Side-chain edits in a minibinder against pea acetyl-CoA carboxylase

A phenylalanine projects from a helix of the target and meets both helices of a 65-residue minibinder. The target is the CoA carboxyltransferase C-terminal domain of chloroplastic acetyl-coenzyme A carboxylase carboxyl transferase subunit alpha from Pisum sativum. All structures, and all judgments of how an edit affects binding, are computed rather than measured.

Target sequence: EAKYQKALVELYTNLTPIQRVTVARHPNRPTFLDHMYNMTEKFVELHGDREGYDDPAIAAGLGSIDGKTYMFIGHQKGRDTKENIKRNFAMPTPHGYRKALRLMEYADHHGFPIVTFIDTPGAFADLKSEQLGQGEAIAHNLRSMFALKVPVISIVIGEGGSGGALAIGCANKLLMLENSVFFVAMPEACGAILWKSNKAAPKAAERLKITASALLDLEIADGIIPEPLAGAHTDPSWMSQQIKIAINEAMDE

Starting binder: EKKAEDMTVDEIEEVIREILNIFRELRRIQRELNNNDDDSEEERERKRRRMRNLVPRLMELLSML

Co-folded model of the target and the binder:
């Protein structure tokens, strides 16, 4: 009915920061590999070498969009609890970040543009417990990405947590899906620390600048890619098409 | 040990603000690199060095949270 549809539009146009976090974490939100299947031709997944690590939290490969070959690298969440545990909830180890950098350098050597897809809780991954190895890997990736010569586009498709997002997100252009979030500190963690309650996350989310519009206003994000009403999970094919359009536009510079 | 659990709300907000300011500066320098076709390679390398010089402080601030 028309009244219901108008109320729905008004609701999803005016989501609060914590409501956007909920949309970004929706169980059916398209993952990196879902987008690769939907928008590329001849996607060929590449795996880490036999050092003997191929961190499943990072997926990567070559694919083409409209005849042009790209290296795609992304955080990969699971579709259920079992797969999420296998993929470490898209929270890479230092080996995962080294995998990503090696593939970026490969792409740079061969002249393939790079597109990264960011979808990691980062800070929720207990970053403190892995800091000695993670910090060095993240810092190394940041410095190395500054020197890449091919175009690099980074897209936050879900959540972009702290250093985990930065390790593959230091790009020529940083784009965010409309309901994606980028946070320095997880709202739940901030709520627990500041107000002694993990139920203070809505309050923390309001004080942190995490939404796509906030990051665009801060000039940290370069653009926002529209989502279907109620979120990317409601129309995955359309969402992937909008990402494809945005990639093509960013490449035209 | 990092000080997030020992920090006030104001102190944590200041750390987050400084991190965001570093992000903004990195993005600003990157846009300069994207948009200045006339830059010499020496000028481009100076801008890259400016970005690299921000990384140690950024990592230090992130470790506090």
């Amino acid at each position: 009915e028309a009244k219901y549809q108008k109320a729905l539009v008004e609701l999803y146009t005016n989501l609060t920061p914590i409501q956007r976090v909920t949309v970004a974490r929706h169980p059916n939100r398209p993952t990196f590999l879902d987008h690769m299947y939907n928008m590329t031709e001849k996607f060929v997944e590449l795996h880490g070498d036999r050092e003997g690590y191929d961190d499943p939290a990072i997926a990567a490969g070559l694919g083409s969009i409209d005849g042009k070959t790209y290296m795609f690298i992304g955080h990969q969440k699971g579709r259920d609890t079992k797969e999420n545990i296998k993929r470490n909830f898209a929270m890479p180890t230092p080996h995962g970040y080294r995998k990503a950098l090696r593939l970026m350098e490969y792409a740079d050597h061969h002249g393939f543009p790079i597109v990264t897809f960011i979808d990691t809780p980062g800070a929720f991954a207990d970053l403190k417990s892995e800091q000695l190895g993670q910090g060095e890997a993240i810092a190394h990736n940041l410095r190395s990405m500054f020197a890449l010569k091919v175009p690099v586009i980074s897209i936050v498709i879900g959540e972009g947590g702290s250093g985990g997002a930065l390790a593959i997100g230091c790009a020529n252009k940083l784009l965010m899906l409309e309901n994606s979030v980028f946070f320095v500190a997880m709202p739940e963690a901030c709520g627990a620390i500041l107000w002694k309650s993990n139920k203070a996350a809505p309050k923390a989310a309001e004080r942190l600048k995490i939404t796509a519009s906030a990051l665009l206003d801060l000039e940290i994000a370069d653009g926002i890619i529209p989502e279907p009403l109620a979120g990317a999970h409601t129309d995955p094919s359309w969402m992937s098409q909008q990402i494809k359009i945005a990639i093509n536009e960013a490449m035209d510079e | 040990e990092k000080k997030a659990e020992d920090m006030t709300v104001d102190e944590i907000e200041e750390v987050i603000r400084e991190i965001l300011n570093i992000f903004r500066e990195l993005r600003r320098i990157q846009r300069e690199l994207n948009n200045n076709d006339d830059d010499s390679e020496e000028e481009r390398e100076r801008k890259r060095r400016r970005m690299r010089n921000l990384v140690p402080r950024l990592m230090e601030l992130l470790s506090m949270l």

Each variant is made from the baseline, the best design so far, and compared with it. Edited residues belong to the binder, and the residues they contact belong to the target, including that phenylalanine, F146.

The first variant combines L20W in helix 1 with R48I, L62W and S63Q in helix 2. L20 rests against target V184 and K209, R48 grazes F146, L62 lies loosely near S162 and L166, and S63 has no stable partner. The model suggests that these edits leave affinity lower than before. W62 hydrogen-bonds to S162 and W20 reaches F182, L215 and I220, but binder R24 and R27 lose contacts, so the added bulk may displace helix 1.

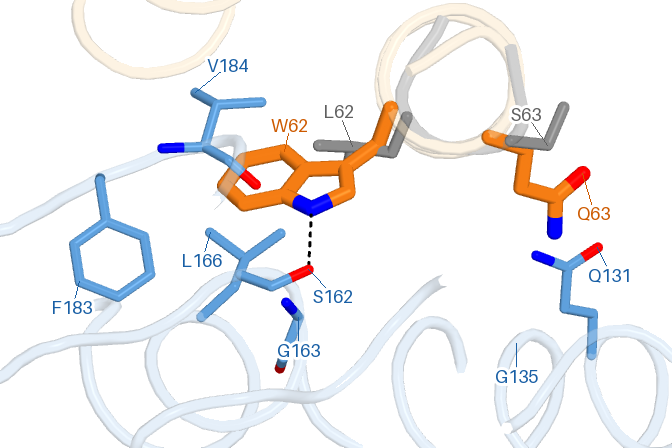
L62W and S63Q beside target Q131, S162, L166 and V184, with old side chains gray, new ones orange and target residues blue. Dashes in these pictures mark polar contacts in a single prediction; the description keeps to bonds found in a majority of the models.

The next variant makes V9P, I12Y and Q30K in helix 1 and D38G in a loop off the interface. V9 and I12 both touch target L194, while Q30 lies against A171 and N172. Carrying these edits, the design is predicted to bind more strongly, and it becomes the baseline. P9 adds W195, Y12 adds A185 and C190, and K30 runs along F146 and V152, hydrogen-bonding to N172 and the M145 backbone. Wider nonpolar coverage and the lysine's reach may both contribute.

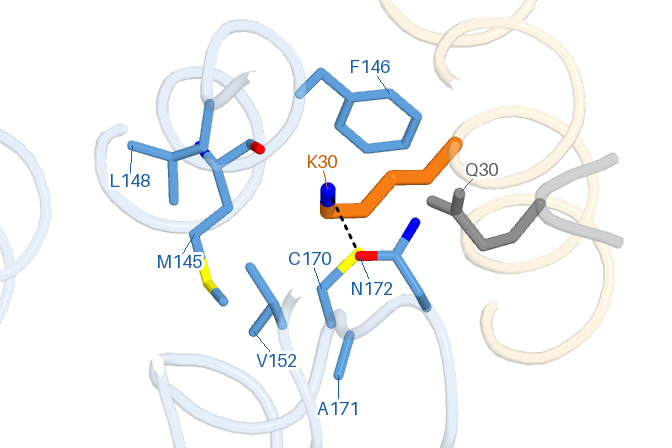
Q30K with target M145, F146, V152, A171 and N172.

In helix 2, M51Q and V55A replace a methionine against target R143 and F146 and a valine against A139, L142 and R143. The predicted effect is that binding gets neither stronger nor weaker, and the baseline stays. Both new side chains contact F146, which may offset the packing they give up.

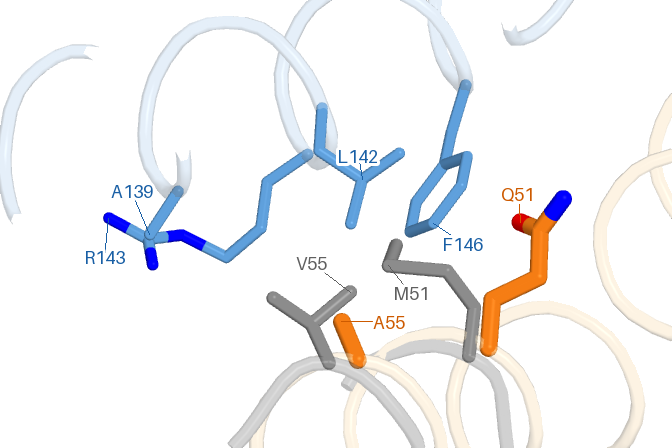
V55A and M51Q with target A139, L142, R143 and F146.

A4V and M7T alter the N-terminal loop, where A4 sits against target I193 and M7 brushes L194. The model suggests that the pair lowers affinity. V4 only skims I193, and T7 makes no lasting contact. These beta-branched residues may keep the loop from settling on the nonpolar patch.

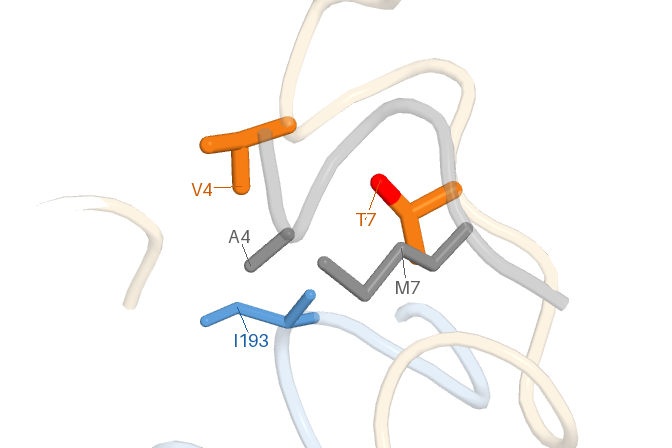
A4V and M7T near target I193.

E5N changes a loop residue that grazes target I193, and I19V shortens a helix 1 residue resting on V184. With both edits, the design is expected to bind about as well as the baseline, which is retained. V19 still reaches V184 and N5 remains peripheral, so the interface appears little altered.

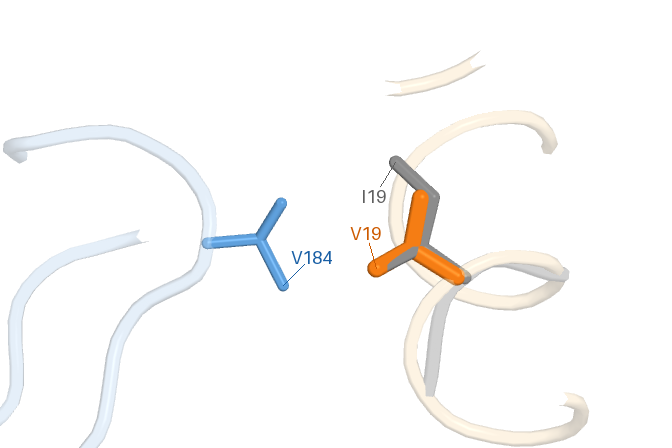
I19V beside target V184.

L33F in helix 1 and L58R in helix 2 replace leucines in light contact with the target, the former at F146 and the latter at L142 and L166. The computed effect is weaker binding. F33 settles against F146 and R58 against L166, but binder M59 loses I138 and binder L62 loses L166. A charge on this nonpolar surface may disturb the neighboring packing.

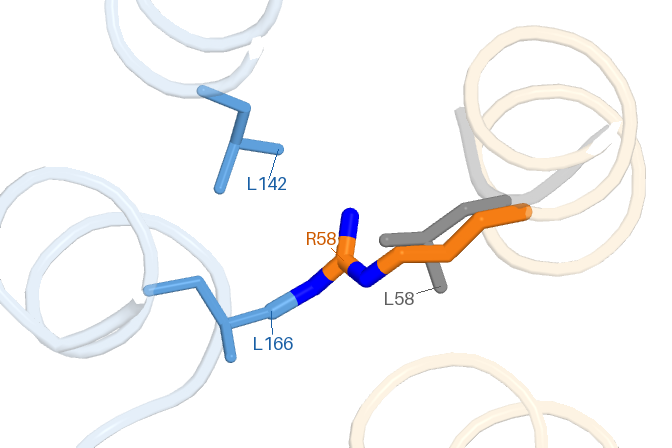
L58R with target L142 and L166.

I16A and R17M are adjacent in helix 1, where I16 contacts target V184 and L208 and R17 contacts L218. The model suggests that the pair leaves affinity higher than before, and both edits are carried forward. A16 retains only light contact, while M17 spans K209 and L218. Methionine may suit a leucine and lysine surface better than positively charged arginine does, although its effect is not separated from that of I16A.

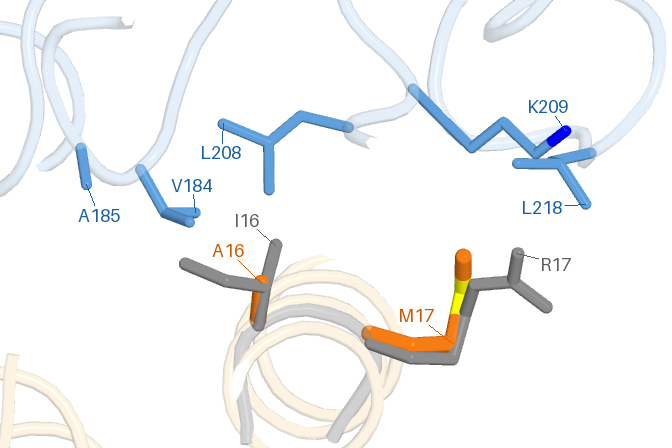
R17M and I16A with target V184, L208, K209 and L218.

Another variant joins E14A and A16V in helix 1 to M51Q and L58M in helix 2. E14 has no stable partner, A16 skims target V184 and L208, M51 meets R143 and F146, and L58 meets L166. Carrying these edits, the binder is predicted to be no different from the baseline, and they are not kept. V16 fits more closely and M58 adds L142, but binder M17 loses K209 and binder K30 loses its bond to M145. Gains and losses may cancel.

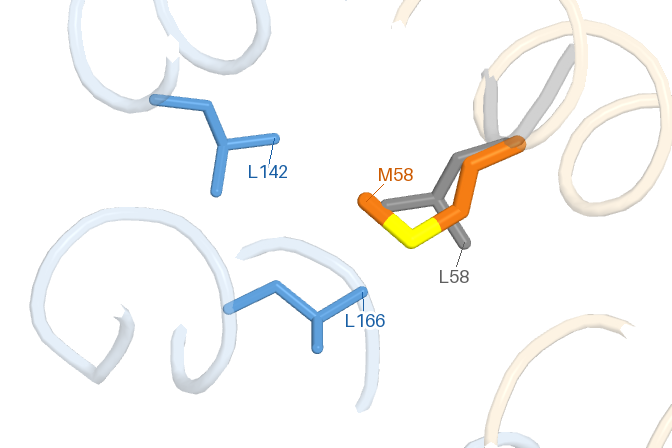
L58M with target L142 and L166.

L26F, R27N and I29T in helix 1 come with L65R at the C terminus. L26 and I29 touch target F146, and L65 lies loosely near V184. R27 runs along C170 and L174, bonds to the I220 backbone and forms a salt bridge with D222. The expected effect is that binding gets weaker. F26 adds L142 and R65 gains hydrogen bonds, but T29 leaves the interface and N27 bonds to the A171 backbone instead of reaching I220 and D222. Losing the long, charged side chain is one plausible cause.

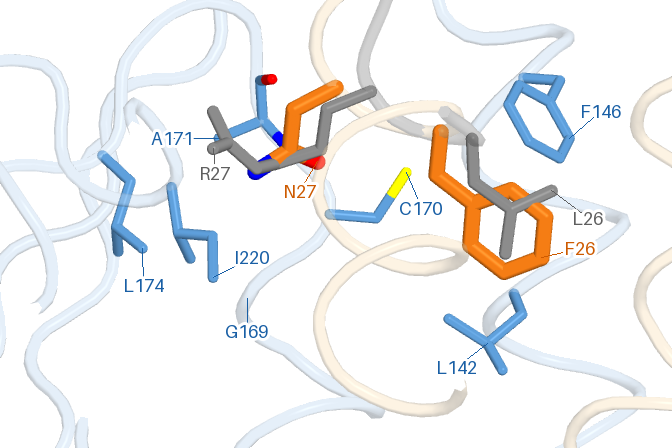
R27N and L26F with target L142, F146, C170, A171 and I220.

M7V changes the loop methionine that brushes target L194, and K30T changes the helix 1 lysine that bonds to the M145 backbone amid F146, V152, C170 and A171. The model suggests that these edits leave affinity far lower. V7 keeps the light contact, whereas T30 retains only F146, and binder R31 loses its salt bridge with D222. Threonine is probably too short for this recess, though a cost from M7V is not excluded.

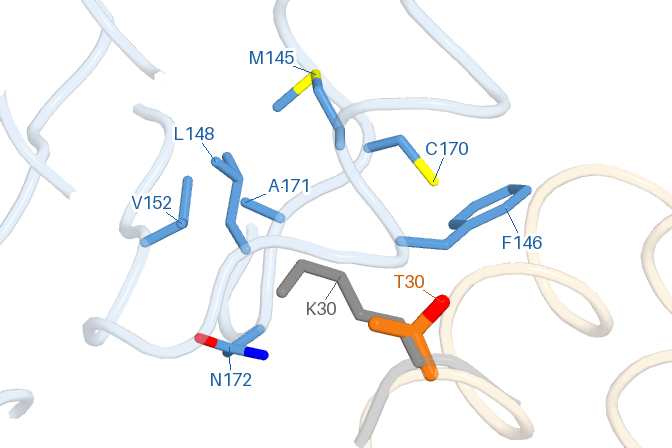
K30T with target M145, F146, V152, C170 and A171.

Y12F removes the hydroxyl from a helix 1 ring lying against target A185, C190, L194 and L208, while E60R reverses a helix 2 charge off the interface. With this pair, the design is predicted to bind much like the baseline, which stays. F12 keeps the same partners and R60 finds none, suggesting that the ring matters more than its hydroxyl.

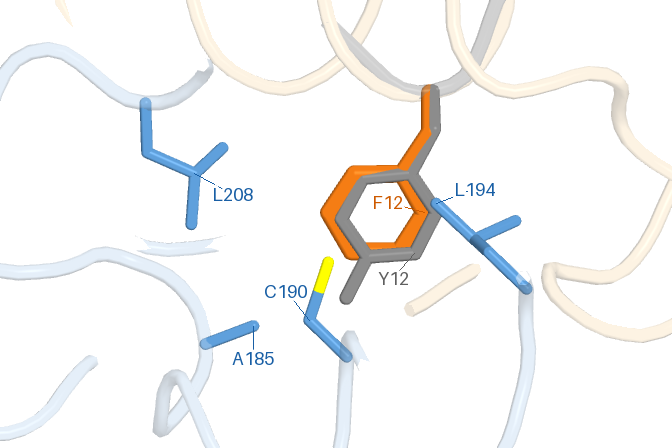
Y12F with target A185, C190, L194 and L208.

N34R in helix 1 is paired with M51G in helix 2. N34 hydrogen-bonds to target N172 and the L148 backbone, and M51 lies against R143 and F146. The modelled effect is that binding gets stronger, and this variant becomes the baseline. R34 bonds to the K149 backbone and lies along P151, G51 hardly meets F146, and binder K30 gains a bond to the F146 backbone. Arginine's reach may suit this target loop, and removing the methionine may let helix 1 settle closer.

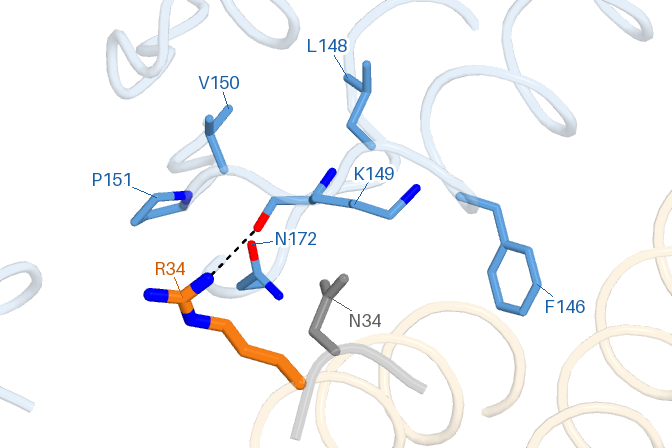
N34R with target L148, K149, P151 and N172.

Y12F returns alongside R34Y, toward opposite ends of helix 1. Y12 occupies the patch around target C190 and L194, and R34 engages K149 and P151. The model suggests that affinity falls. F12 again keeps its partners, while Y34 touches P151 without bonding to K149, and binder K30 loses its bond to F146. Since Y12F appeared tolerated earlier, the lost hydrogen bonds are the likelier cause.

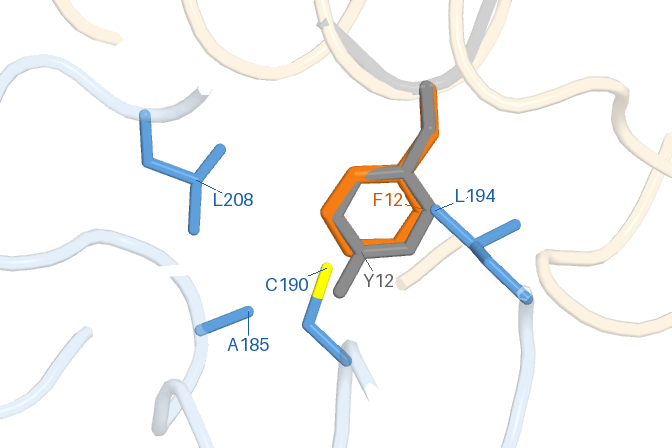
Y12F among target A185, C190, L194 and L208.

T8M and P9D sit where the N-terminal loop enters helix 1. T8 grazes target L194, and P9 rests on L194 and W195. Carrying these edits, the binder is predicted to be far weaker than the baseline. M8 has no stable contact, D9 loses W195, and binder Y12 loses L208. A carboxylate probably suits this nonpolar patch poorly, and replacing threonine may also remove a cap that steadies the helix.

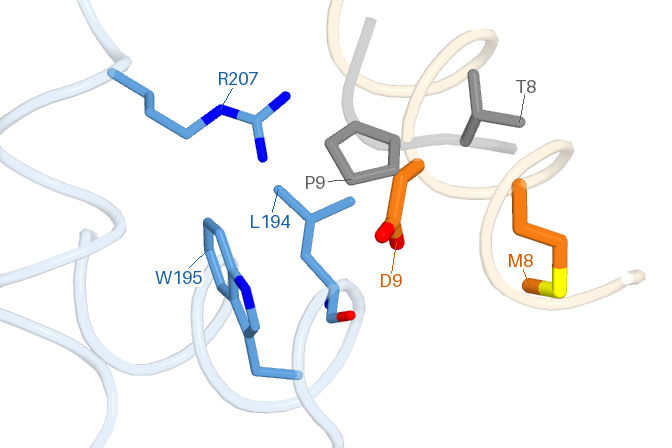
P9D and T8M with target L194, W195 and R207.

Y12L and L26Y both lie in helix 1, where Y12 covers target A185, C190, L194 and L208 and L26 meets F146 and C170. The predicted effect is that binding gets weaker. L12 reaches only C190 and L194. Y26 gains a bond to the L142 backbone, but binder R27 loses C170 and A171. Reduced coverage at position 12 and crowding at 26 are both possible explanations.

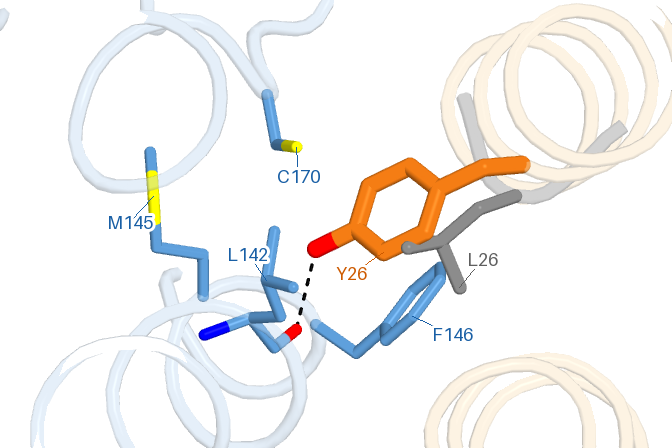
L26Y with target L142, M145, F146 and C170.

I19Y, R27F and K30L in helix 1 are combined with M59Y in helix 2. I19 touches target V184, R27 bonds to I220 and D222, K30 bonds to the backbone of M145, F146 and L148, and M59 covers G135, I138 and A139. The model suggests that the set leaves affinity lower than before. Y19 stays on V184, and Y59 keeps only G135. F27 and L30 preserve some packing but cannot form side-chain hydrogen bonds, which probably contributes to the decline.

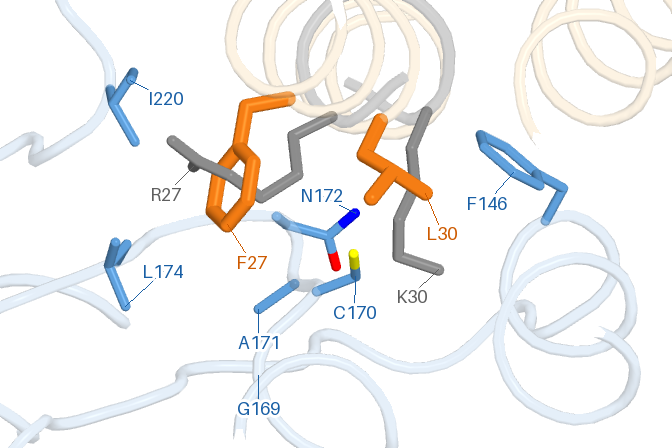
K30L and R27F with target F146, C170, A171, N172 and L174.

The loop edit M7V accompanies E13W, L20F and R27Y in helix 1. M7 brushes target L194, L20 contacts F182, V184 and I220, and E13 and R27 form salt bridges with R207 and D222, respectively. With these edits, the design is expected to bind more weakly than the baseline. V7 leaves the interface, W13 lies against L194, R207 and L208, F20 shifts toward K209 and L218, and Y27 bonds to the G169 backbone. Both salt bridges disappear, as does that from binder D10 to R207, and aromatic packing apparently fails to compensate.

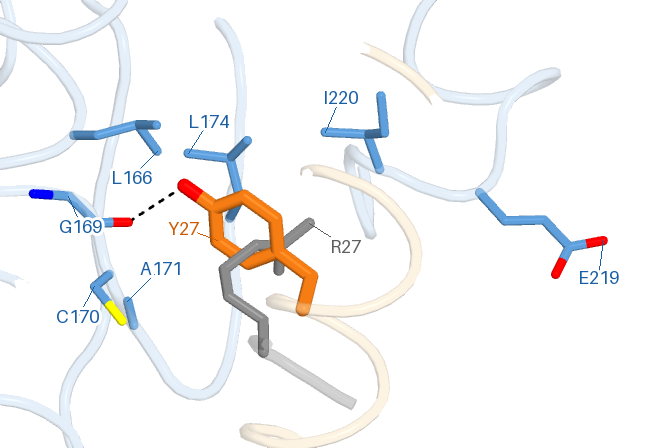
R27Y with target L166, G169, L174 and I220.

T8I in the loop is combined with L26Y, L33K and R34E in helix 1. T8 skims target L194, L26 and L33 lie against F146, and R34 engages K149 and P151. The computed effect is that binding gets much weaker. I8 remains peripheral and Y26 again bonds to L142 while binder R27 loses packing, but K33 and E34 hold no stable contact. This end of the helix may loosen, since glutamate cannot donate a hydrogen bond to a backbone carbonyl as arginine can.

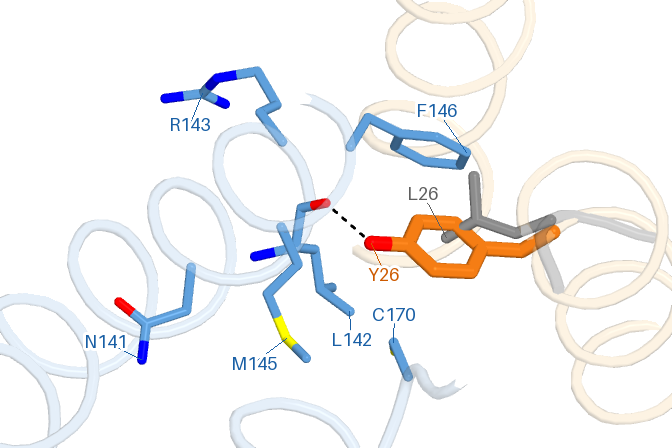
L26Y beside target L142, R143, F146 and C170.

The best design overall carries V9P, I12Y, I16A, R17M, Q30K, N34R, D38G and M51G. It is predicted to bind far better than the starting design, and its interface is modelled with confidence.

Final binder: EKKAEDMTPDEYEEVAMEILNIFRELRRIKRELRNNDGDSEEERERKRRRGRNLVPRLMELLSML

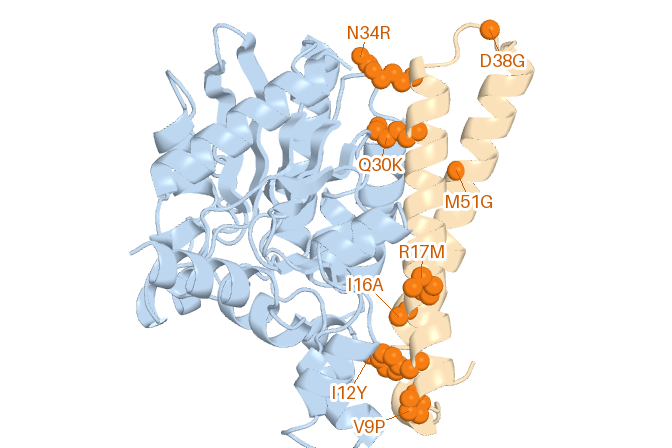
The final complex, with the target pale blue, the binder pale orange and side chains that differ from the start as orange spheres.

Because every variant combines edits, preferences at single positions are inferences. The predictions favor a binder whose first helix covers the target's nonpolar surface: proline at 9 against L194 and W195, an aromatic ring at 12 against C190 and L208, and methionine at 17 against K209 and L218, with alanine sufficient at 16. Aliphatic residues at binder 19 and 20 cover V184, the unedited F23 meets L166 and F182, and aliphatic residues at 26, 29 and 33 surround F146. Helix 2 adds nonpolar contacts from positions 55, 58, 59 and 62, while 51 can be small.

The predictions also favor long, positively charged hydrogen-bond donors, with binder R27 reaching target I220 and D222, K30 reaching the backbone around F146, and R34 reaching the K149 backbone. Acidic residues at binder 10 and 13 pair with target R207. Designs are predicted to fare worse when they replace those donors with short, nonpolar, aromatic or acidic residues, put charge at 9, 33 or 58, place aromatic bulk at 20 or 26, or introduce beta-branched residues at 4 and 7.